# Nanobody changes at a leucine-centred site on a Microviridae protein

A leucine in a helix of the target, a nonstructural protein from Microviridae sp., lay against the starting nanobody's framework and all three of its CDR loops. Aromatic and charged residues surrounded it.

Target sequence (possibly one domain of the protein): MKHQVLSVYDSKAKAFAQPFFTANREIALRAFAAAVNDRELLVGKFPQDYTLYLLGEFDDELGGINMLPQPENLGLAANFKTE

Starting nanobody: QVQLVESGGGLVQAGGSLRLSCAASGRTFSTYIMGWFRQAPGKERDIVAAIFRNGGSTYYADSVKGRFTISRDNAKNTVYLQMNSLKPEDTAVYYCNAENLDFSDYDSVRSWGQGTQVTVSS

Predicted starting complex, target first:
Amino acid sequence: MKHQVLSVYDSKAKAFAQPFFTANREIALRAFAAAVNDRELLVGKFPQDYTLYLLGEFDDELGGINMLPQPENLGLAANFKTE
Amino acid sequence: QVQLVESGGGLVQAGGSLRLSCAASGRTFSTYIMGWFRQAPGKERDIVAAIFRNGGSTYYADSVKGRFTISRDNAKNTVYLQMNSLKPEDTAVYYCNAENLDFSDYDSVRSWGQGTQVTVSS
Repeated sequence: MKHQVLSVYDSKAKAFAQPFFTANREIALRAFAAAVNDRELLVGKFPQDYTLYLLGEFDDELGGINMLPQPENLGLAANFKTE
Repeated sequence: QVQLVESGGGLVQAGGSLRLSCAASGRTFSTYIMGWFRQAPGKERDIVAAIFRNGGSTYYADSVKGRFTISRDNAKNTVYLQMNSLKPEDTAVYYCNAENLDFSDYDSVRSWGQGTQVTVSS
């Protein structure tokens, strides 16, 4: 199975967060959008500072990570605010 | 998983000051966004202040801006909230919050302390 490898870029820290894995990018997109709109989560308070990126994939049969040539921008947190 | 323990709450007269501390245990304190939330009786828990993982930026709710200061000491795994010019409306339970950016498990994104009571008498 090939897991998607994602991270959130924090533009104030000038750093990517620890990477995380989902079965597909849509799972990550829905979770990020929900988090941005959750009043008890901080990511939605900084909608211009957090961007979700796809980094590559992890093959759990071969134990290999295949990185994209560059991170793929999946969206700035502000793009997901519904207010 | 991070465990958070708040301290420094108490009773103070209006116009006074308190300093809250939140000690974090577990791995990777420096990877969390840290924040303070408060909950007054009969109200929803709401954000007070937040600080980015490297201490580069802060956020303050309008009601506390200019009076409260958030800071962090990554060497001590501790976040602070300096509360000056306290008002009766600041009376609440104050919760420390740590938030990672790992959206593989939504229920694991945030950790909360047990809270510390701040009471401001007129």

All structures and binding effects described here, however plausible, were computed and not measured. Numbering is sequential along each chain and follows no antibody scheme. Each candidate was made from the template, the best design at that point, and compared with it. Changes were carried forward only where stated.

## L101I

The binder's L101, in CDR3, rested against target V8, A17 and Y50. Changing it to isoleucine was predicted to diminish binding sharply. The candidate had no reliable pose, so its contacts could not be read. Isoleucine branches closer to the backbone than leucine, which may have suited this hydrophobic patch poorly.

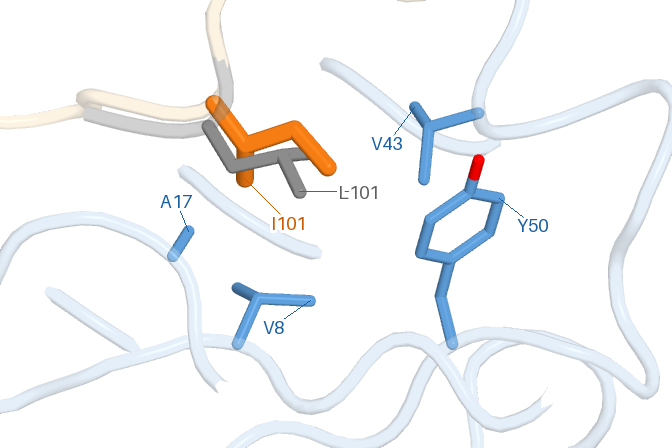
L101I beside target V8, A17, V43 and Y50, with the old side chain in gray, the new one in orange and target residues in blue. These views use one predicted model apiece and draw its polar contacts as dashes; the description keeps to bonds found in a majority of the models.

## R110K

CDR3 residue R110 formed a salt bridge with target D38 and leaned on target L41. With lysine there, predicted binding was essentially unchanged. K110 kept the L41 contact but lost the bridge, while binder R53 gained one to target D10. Either the D38 bridge was worth little or the new one offset its loss.

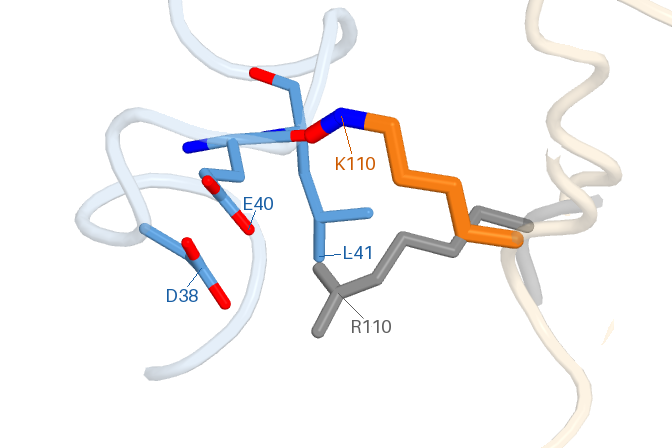
R110K with target D38, E40 and L41.

## F103P and S104G

This candidate changed two CDR3 neighbours: F103, which lay among target V8, F20, A31, F32 and A35, and S104, which touched target F20. The pair was predicted to diminish binding severely, and no dependable pose emerged. Removing the aromatic ring probably emptied a hydrophobic pocket, but proline and glycine could also have reshaped the loop, and their effects were not separated.

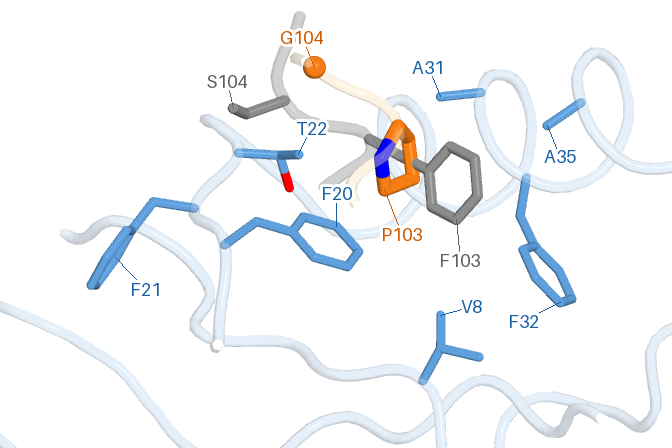
F103P and S104G near target V8, F20, A31, F32 and A35.

## L101A

Alanine replaced the CDR3 leucine that contacted target V8, A17 and Y50. A large loss of binding was predicted. A101 reached only V8, and the salt bridge from binder D46 to target R39 also disappeared. A methyl group was probably too small to fill the space that leucine had occupied.

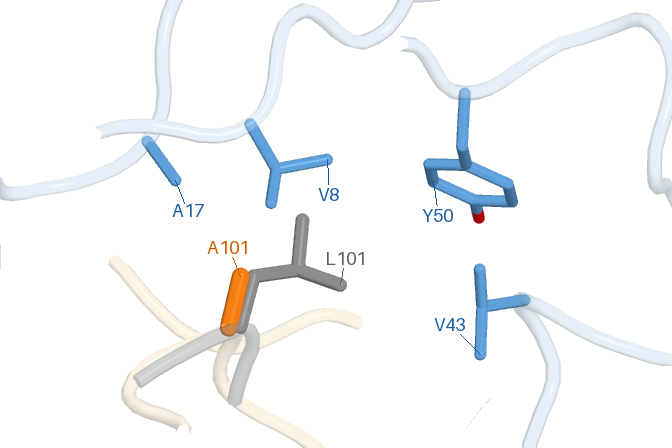
L101A with target V8, A17, V43 and Y50.

## E99Y

In CDR3, E99 lay against target L41 and L42 and hydrogen-bonded to the backbone of L42 and V43. Tyrosine in its place was predicted to diminish binding.

Y99 kept both leucine contacts and the bond to L42, but not the bond to V43. Binder I33 lost target Y50, binder F37 lost L42, and binder D46 switched its salt bridge from target R39 to K45. The bulky ring may have pushed the surrounding interface out of register.

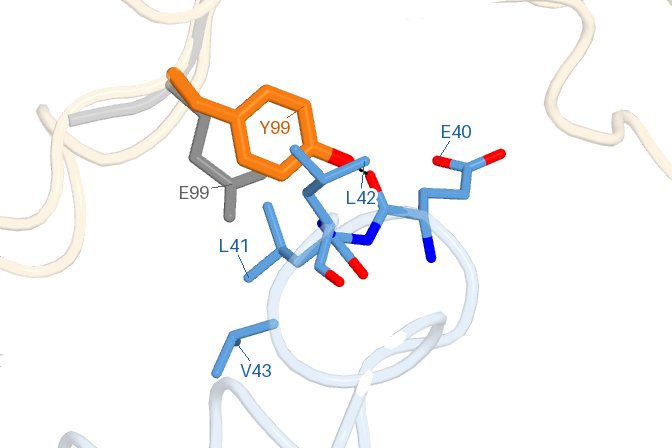
E99Y beside target E40, L41, L42 and V43.

## D102F

The binder's D102, in CDR3, sat against target F20 and was changed to phenylalanine. Predicted binding was greatly diminished. The new ring met target Q18 instead of F20, and binder S104 also left F20, bonding to the backbone of target F21. A new salt bridge from binder R53 to target D10 did not compensate. The larger side chain seemed to have displaced the loop from F20.

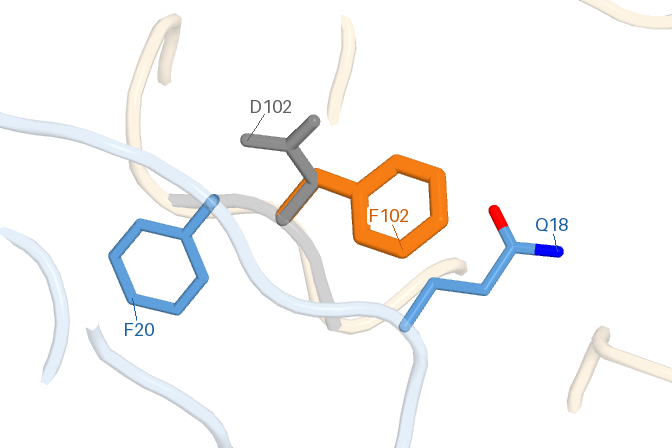
D102F with target Q18 and F20.

## S104D

Aspartate was substituted for S104, the small CDR3 residue touching target F20. This change was predicted to diminish binding. D104 still touched F20, although the distant bridge between binder D46 and target R39 was lost. A carboxylate beside an aromatic ring may have shed water without finding a compensating partner.

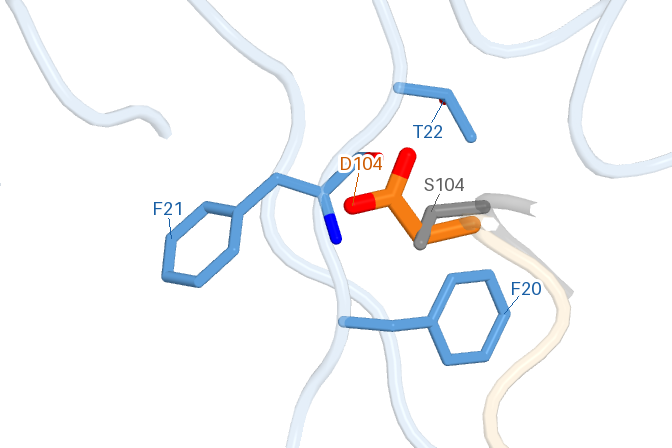
S104D near target F20, F21 and T22.

## E99Q

Binder E99, which touched target L41 and L42 and bonded to the backbone of L42 and V43, was changed to glutamine. The change was predicted to boost binding, and the candidate became the template.

Q99 kept both leucine contacts and bonded to the backbone of target E40 and L42. Binder R110 gained a salt bridge to E40, while binder F37, A50 and F103 lost contact with target L42, F46 and A31, respectively. Glutamine is close to glutamate in size, but it is neutral and can donate as well as accept hydrogen bonds. It probably suited this backbone and the acidic surroundings without the bulk of tyrosine.

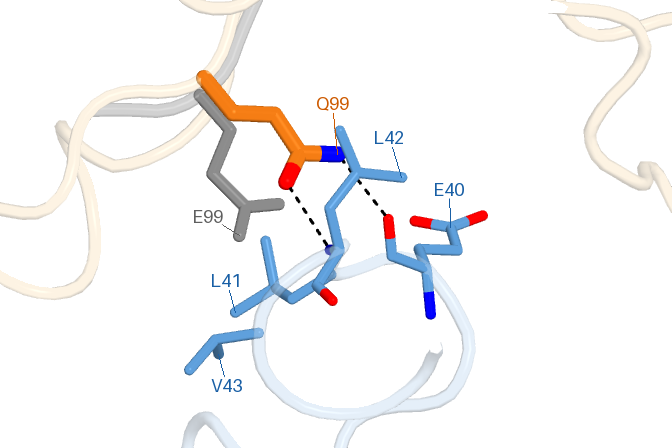
E99Q with target E40, L41, L42 and V43.

## Y106I

CDR3 residue Y106 covered target A34, A35 and L41 and hydrogen-bonded to target D38. Isoleucine there left predicted binding about level, so the tyrosine stayed. I106 touched only A35, while binder F103 gained a contact with target V43. The tyrosine's contacts may have contributed less than their extent suggested, or the adjustment of F103 made up for them.

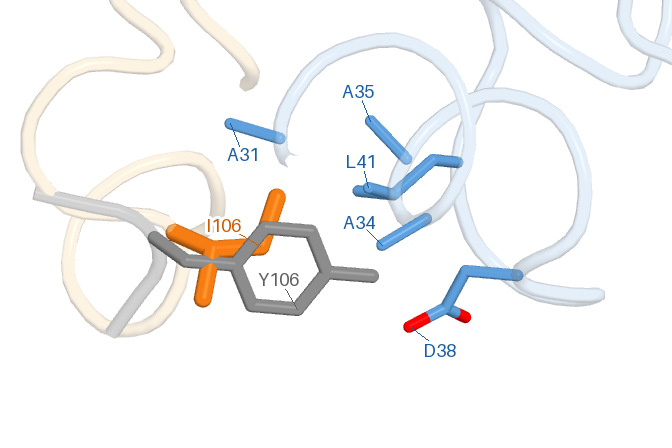
Y106I beside target A31, A34, A35, D38 and L41.

## D102W

Tryptophan replaced binder D102, which rested on target F20. Binding was predicted to diminish. Like phenylalanine before it, W102 contacted target Q18 and not F20. The two results suggested that a large ring could not take over the aspartate's place, despite the aromatic partner nearby.

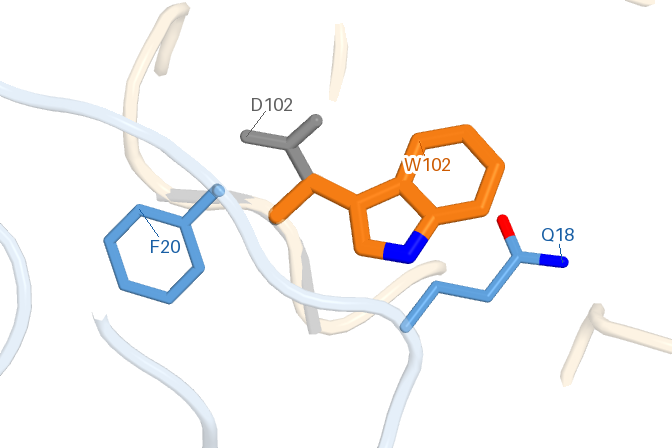
D102W with target Q18 and F20.

## L101I with Q99 present

Binder L101 still contacted target V8, A17 and Y50 when isoleucine was tried in the template carrying Q99. The prediction was again for sharply diminished binding. This time a pose was obtained, and I101 touched the same target residues, so the contacts did not explain the loss. A poorer fit of the branched side chain, or strain in the loop, remained possible.

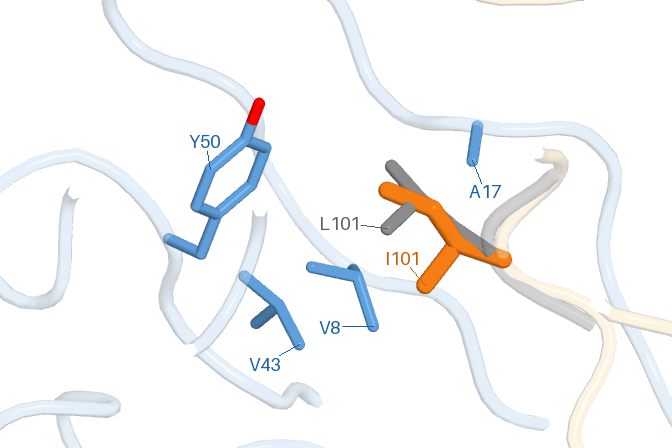
L101I near target V8, A17, V43 and Y50.

## R110S

In this template, binder R110 formed salt bridges with target D38 and E40 and lay against L41. Shortening it to serine was predicted to boost binding, and the change was carried forward.

S110 made neither bridge and only grazed L41, so no new contact accounted for the gain. Exposed salt bridges can return less than it costs to immobilise and dehydrate a long charged side chain. That would also fit the neutral result with lysine, which is similarly long and charged.

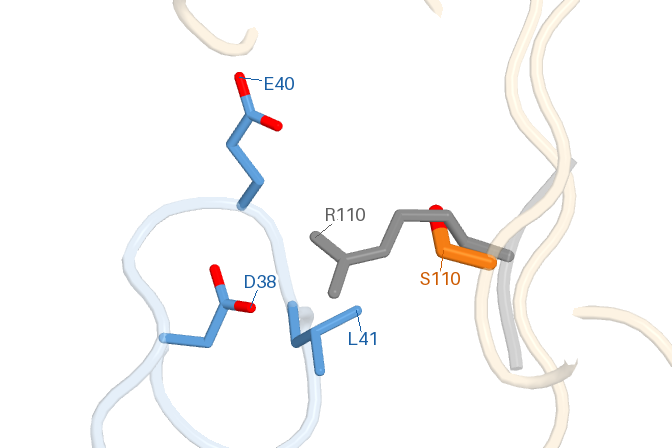
R110S with target D38, E40 and L41.

## A50Y and Y59L

Two CDR2 residues were changed together. Binder A50 touched target L42, and binder Y59 lay against target K45 and F46, with a hydrogen bond to K45. The combination was predicted to diminish binding.

The new tyrosine still touched L42, but L59 retained only F46. Framework residues E44, R45 and D46 lost interactions with target R39, and D46 paired with K45 instead. Binder R53 and S57 gained bonds to the backbone of target F16 and K12. The nanobody may have tilted away from R39, though neither change could be singled out.

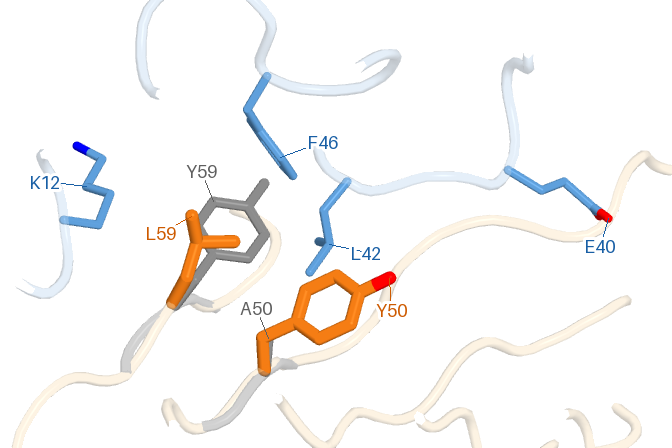
Y59L and A50Y, with the old binder laid onto the new pose, near target K12, E40, L42 and F46.

## S57D and N100S

Binder S57, in CDR2, only brushed target K12, and N100, in CDR3, had no persistent target contact. Changing them to aspartate and serine, respectively, was predicted to boost binding. Both entered the template.

Neither new residue engaged the target more than the old one had. Elsewhere, binder I33, R53 and N54 gained contacts with target Y50, A17 and A13, respectively, and binder Y59 lost its hydrogen bond to target K45. The benefit appeared indirect, perhaps arising from how the loops settled.

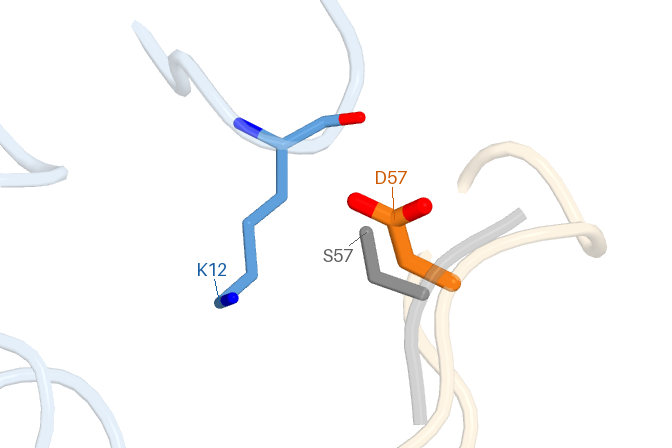
S57D beside target K12.

## T31S

The binder's T31, in CDR1, touched target Q18. Serine in its place made no appreciable difference to predicted binding and was not adopted. S31 had no lasting target contact, while binder N54 picked up target K12. The contact with Q18 was probably peripheral.

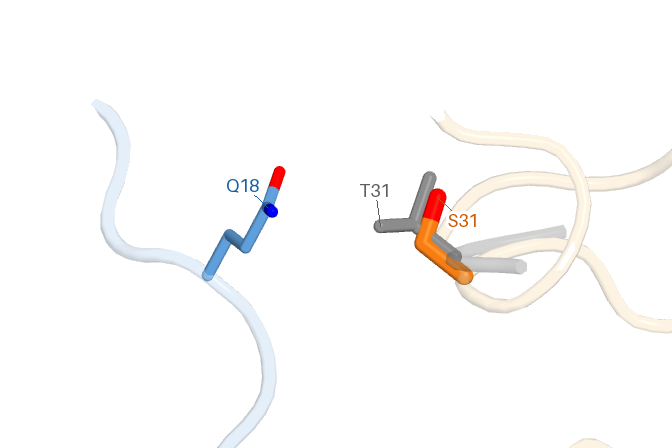
T31S with target Q18.

## Y59W and S104Y

This candidate enlarged binder Y59, which rested on target K45 and F46, and binder S104, which touched target F20. Together the changes were predicted to diminish binding greatly. W59 kept both partners, but Y104 only skimmed F20 and F21, and binder F103 and Y106 both lost target A31. Crowding at position 104 may have lifted CDR3 off the helix, although a contribution from W59 could not be excluded.

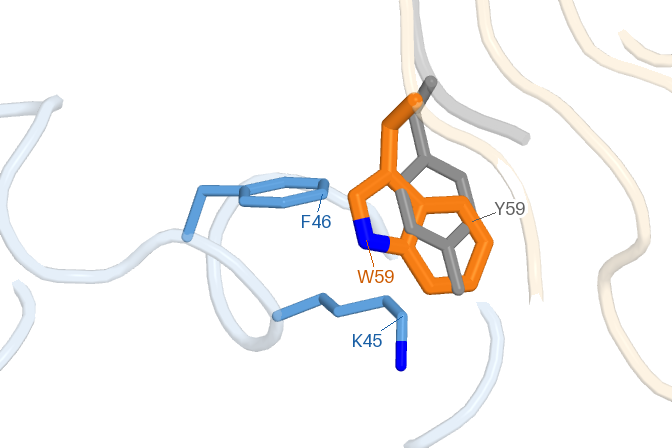
Y59W beside target K45 and F46.

## D57S

Binder D57, in marginal contact with target K12, was returned to serine while S100 remained. Predicted binding held steady, and the template kept D57. The serine was equally marginal at K12, and binder Y106 lost target A31. Because the aspartate could be removed without evident cost, N100S was the likelier source of the earlier joint gain.

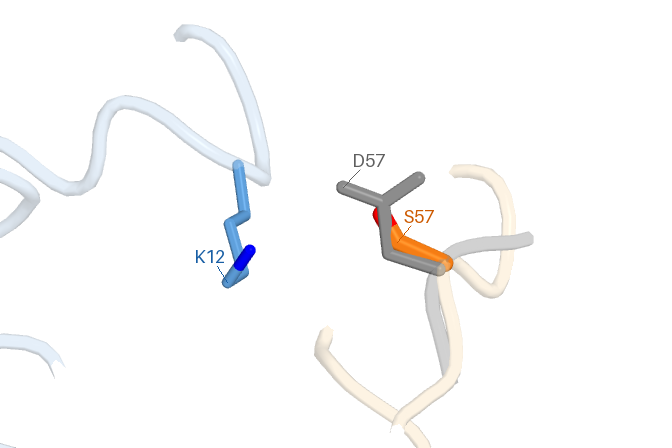
D57S with target K12.

## S104D with D57, Q99, S100 and S110 present

Binder S104, still against target F20, was changed to aspartate in the current template. Once more, binding was predicted to diminish. D104 stayed on F20, but binder F103 and Y106 lost target A31. The same outcome in two templates supported the inference that negative charge was poorly accommodated here.

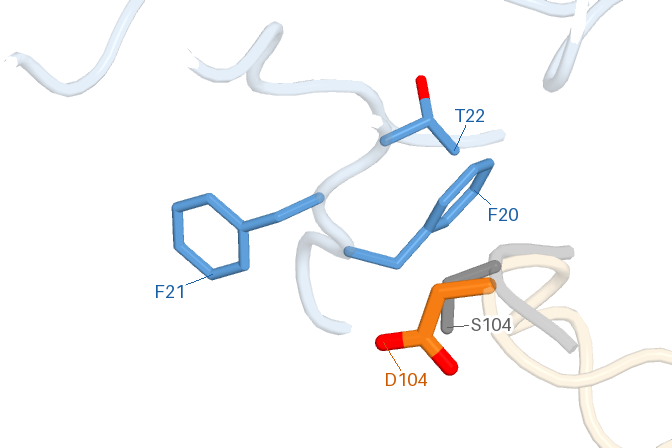
S104D beside target F20, F21 and T22.

## Y59F and L101R

Phenylalanine replaced binder Y59, which contacted target K45 and F46, and arginine replaced binder L101, which contacted target V8, D10, A17 and Y50. A steep fall in binding was predicted.

F59 kept only F46. R101 retained V8 and A17 and formed a salt bridge with D10, but lost Y50. Binder R53 gave up its own bridge to D10 and its contact with A17, and binder N54 left target A13. R101 may have displaced R53 while bringing charge into a hydrophobic patch. This would agree with the other results at 101, although Y59F was not tested alone.

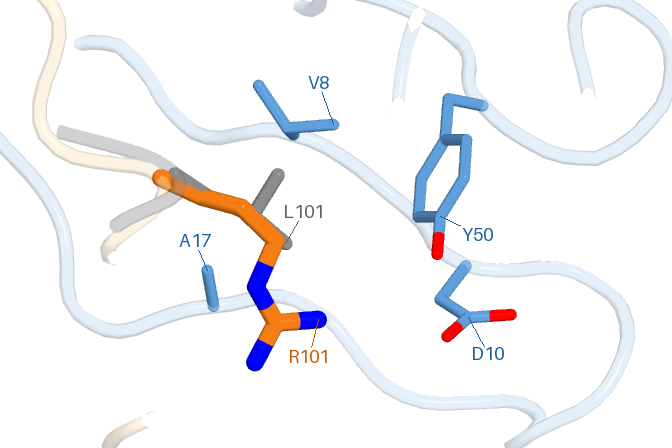
L101R with target V8, D10, A17 and Y50.

## The final design

The best design overall carried S57D, E99Q, N100S and R110S. It was predicted to bind far better than the starting nanobody, and its interface was modelled with confidence.

Final sequence: QVQLVESGGGLVQAGGSLRLSCAASGRTFSTYIMGWFRQAPGKERDIVAAIFRNGGDTYYADSVKGRFTISRDNAKNTVYLQMNSLKPEDTAVYYCNAQSLDFSDYDSVSSWGQGTQVTVSS

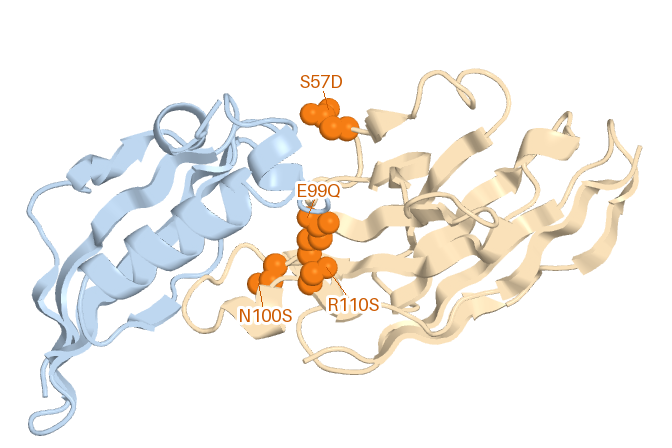
The whole final complex, with the target in pale blue, the binder in pale orange and side chains that differ from the start as orange spheres.

## What the predictions favor on this target

The predictions favored a closely fitted hydrophobic core in CDR3. Leucine at 101, against target V8, A17 and Y50, was preferred even to isoleucine. F103 filled the pocket lined by target V8, F20, A31, F32, A35 and V43, although it was changed only as part of a pair. Beside target F20, the compact D102 and the small, neutral S104 were favored. At 99, a neutral amide able to bond to the backbone of target E40 and L42 did best. Serine was favored at 110 and probably at 100, despite little or no target contact.

Around this core, binder I33, I47 and A50 enclosed target L42, and F52 and Y59 met target F46. Binder R53 paired with target D10, and framework E44, R45 and D46 paired with target R39 and E40. These roles rested mainly on the modelled structure. Positions 31, 57 and 106 tolerated the substitutions tried.

The predictions argued against shrinking or reshaping L101, placing large rings at 99 or 102, and putting negative charge at 104. Paired changes also cautioned against charge at 101 and bulk at 104. Salt bridges were a poor guide on their own, since predicted binding rose when those of R110 were removed.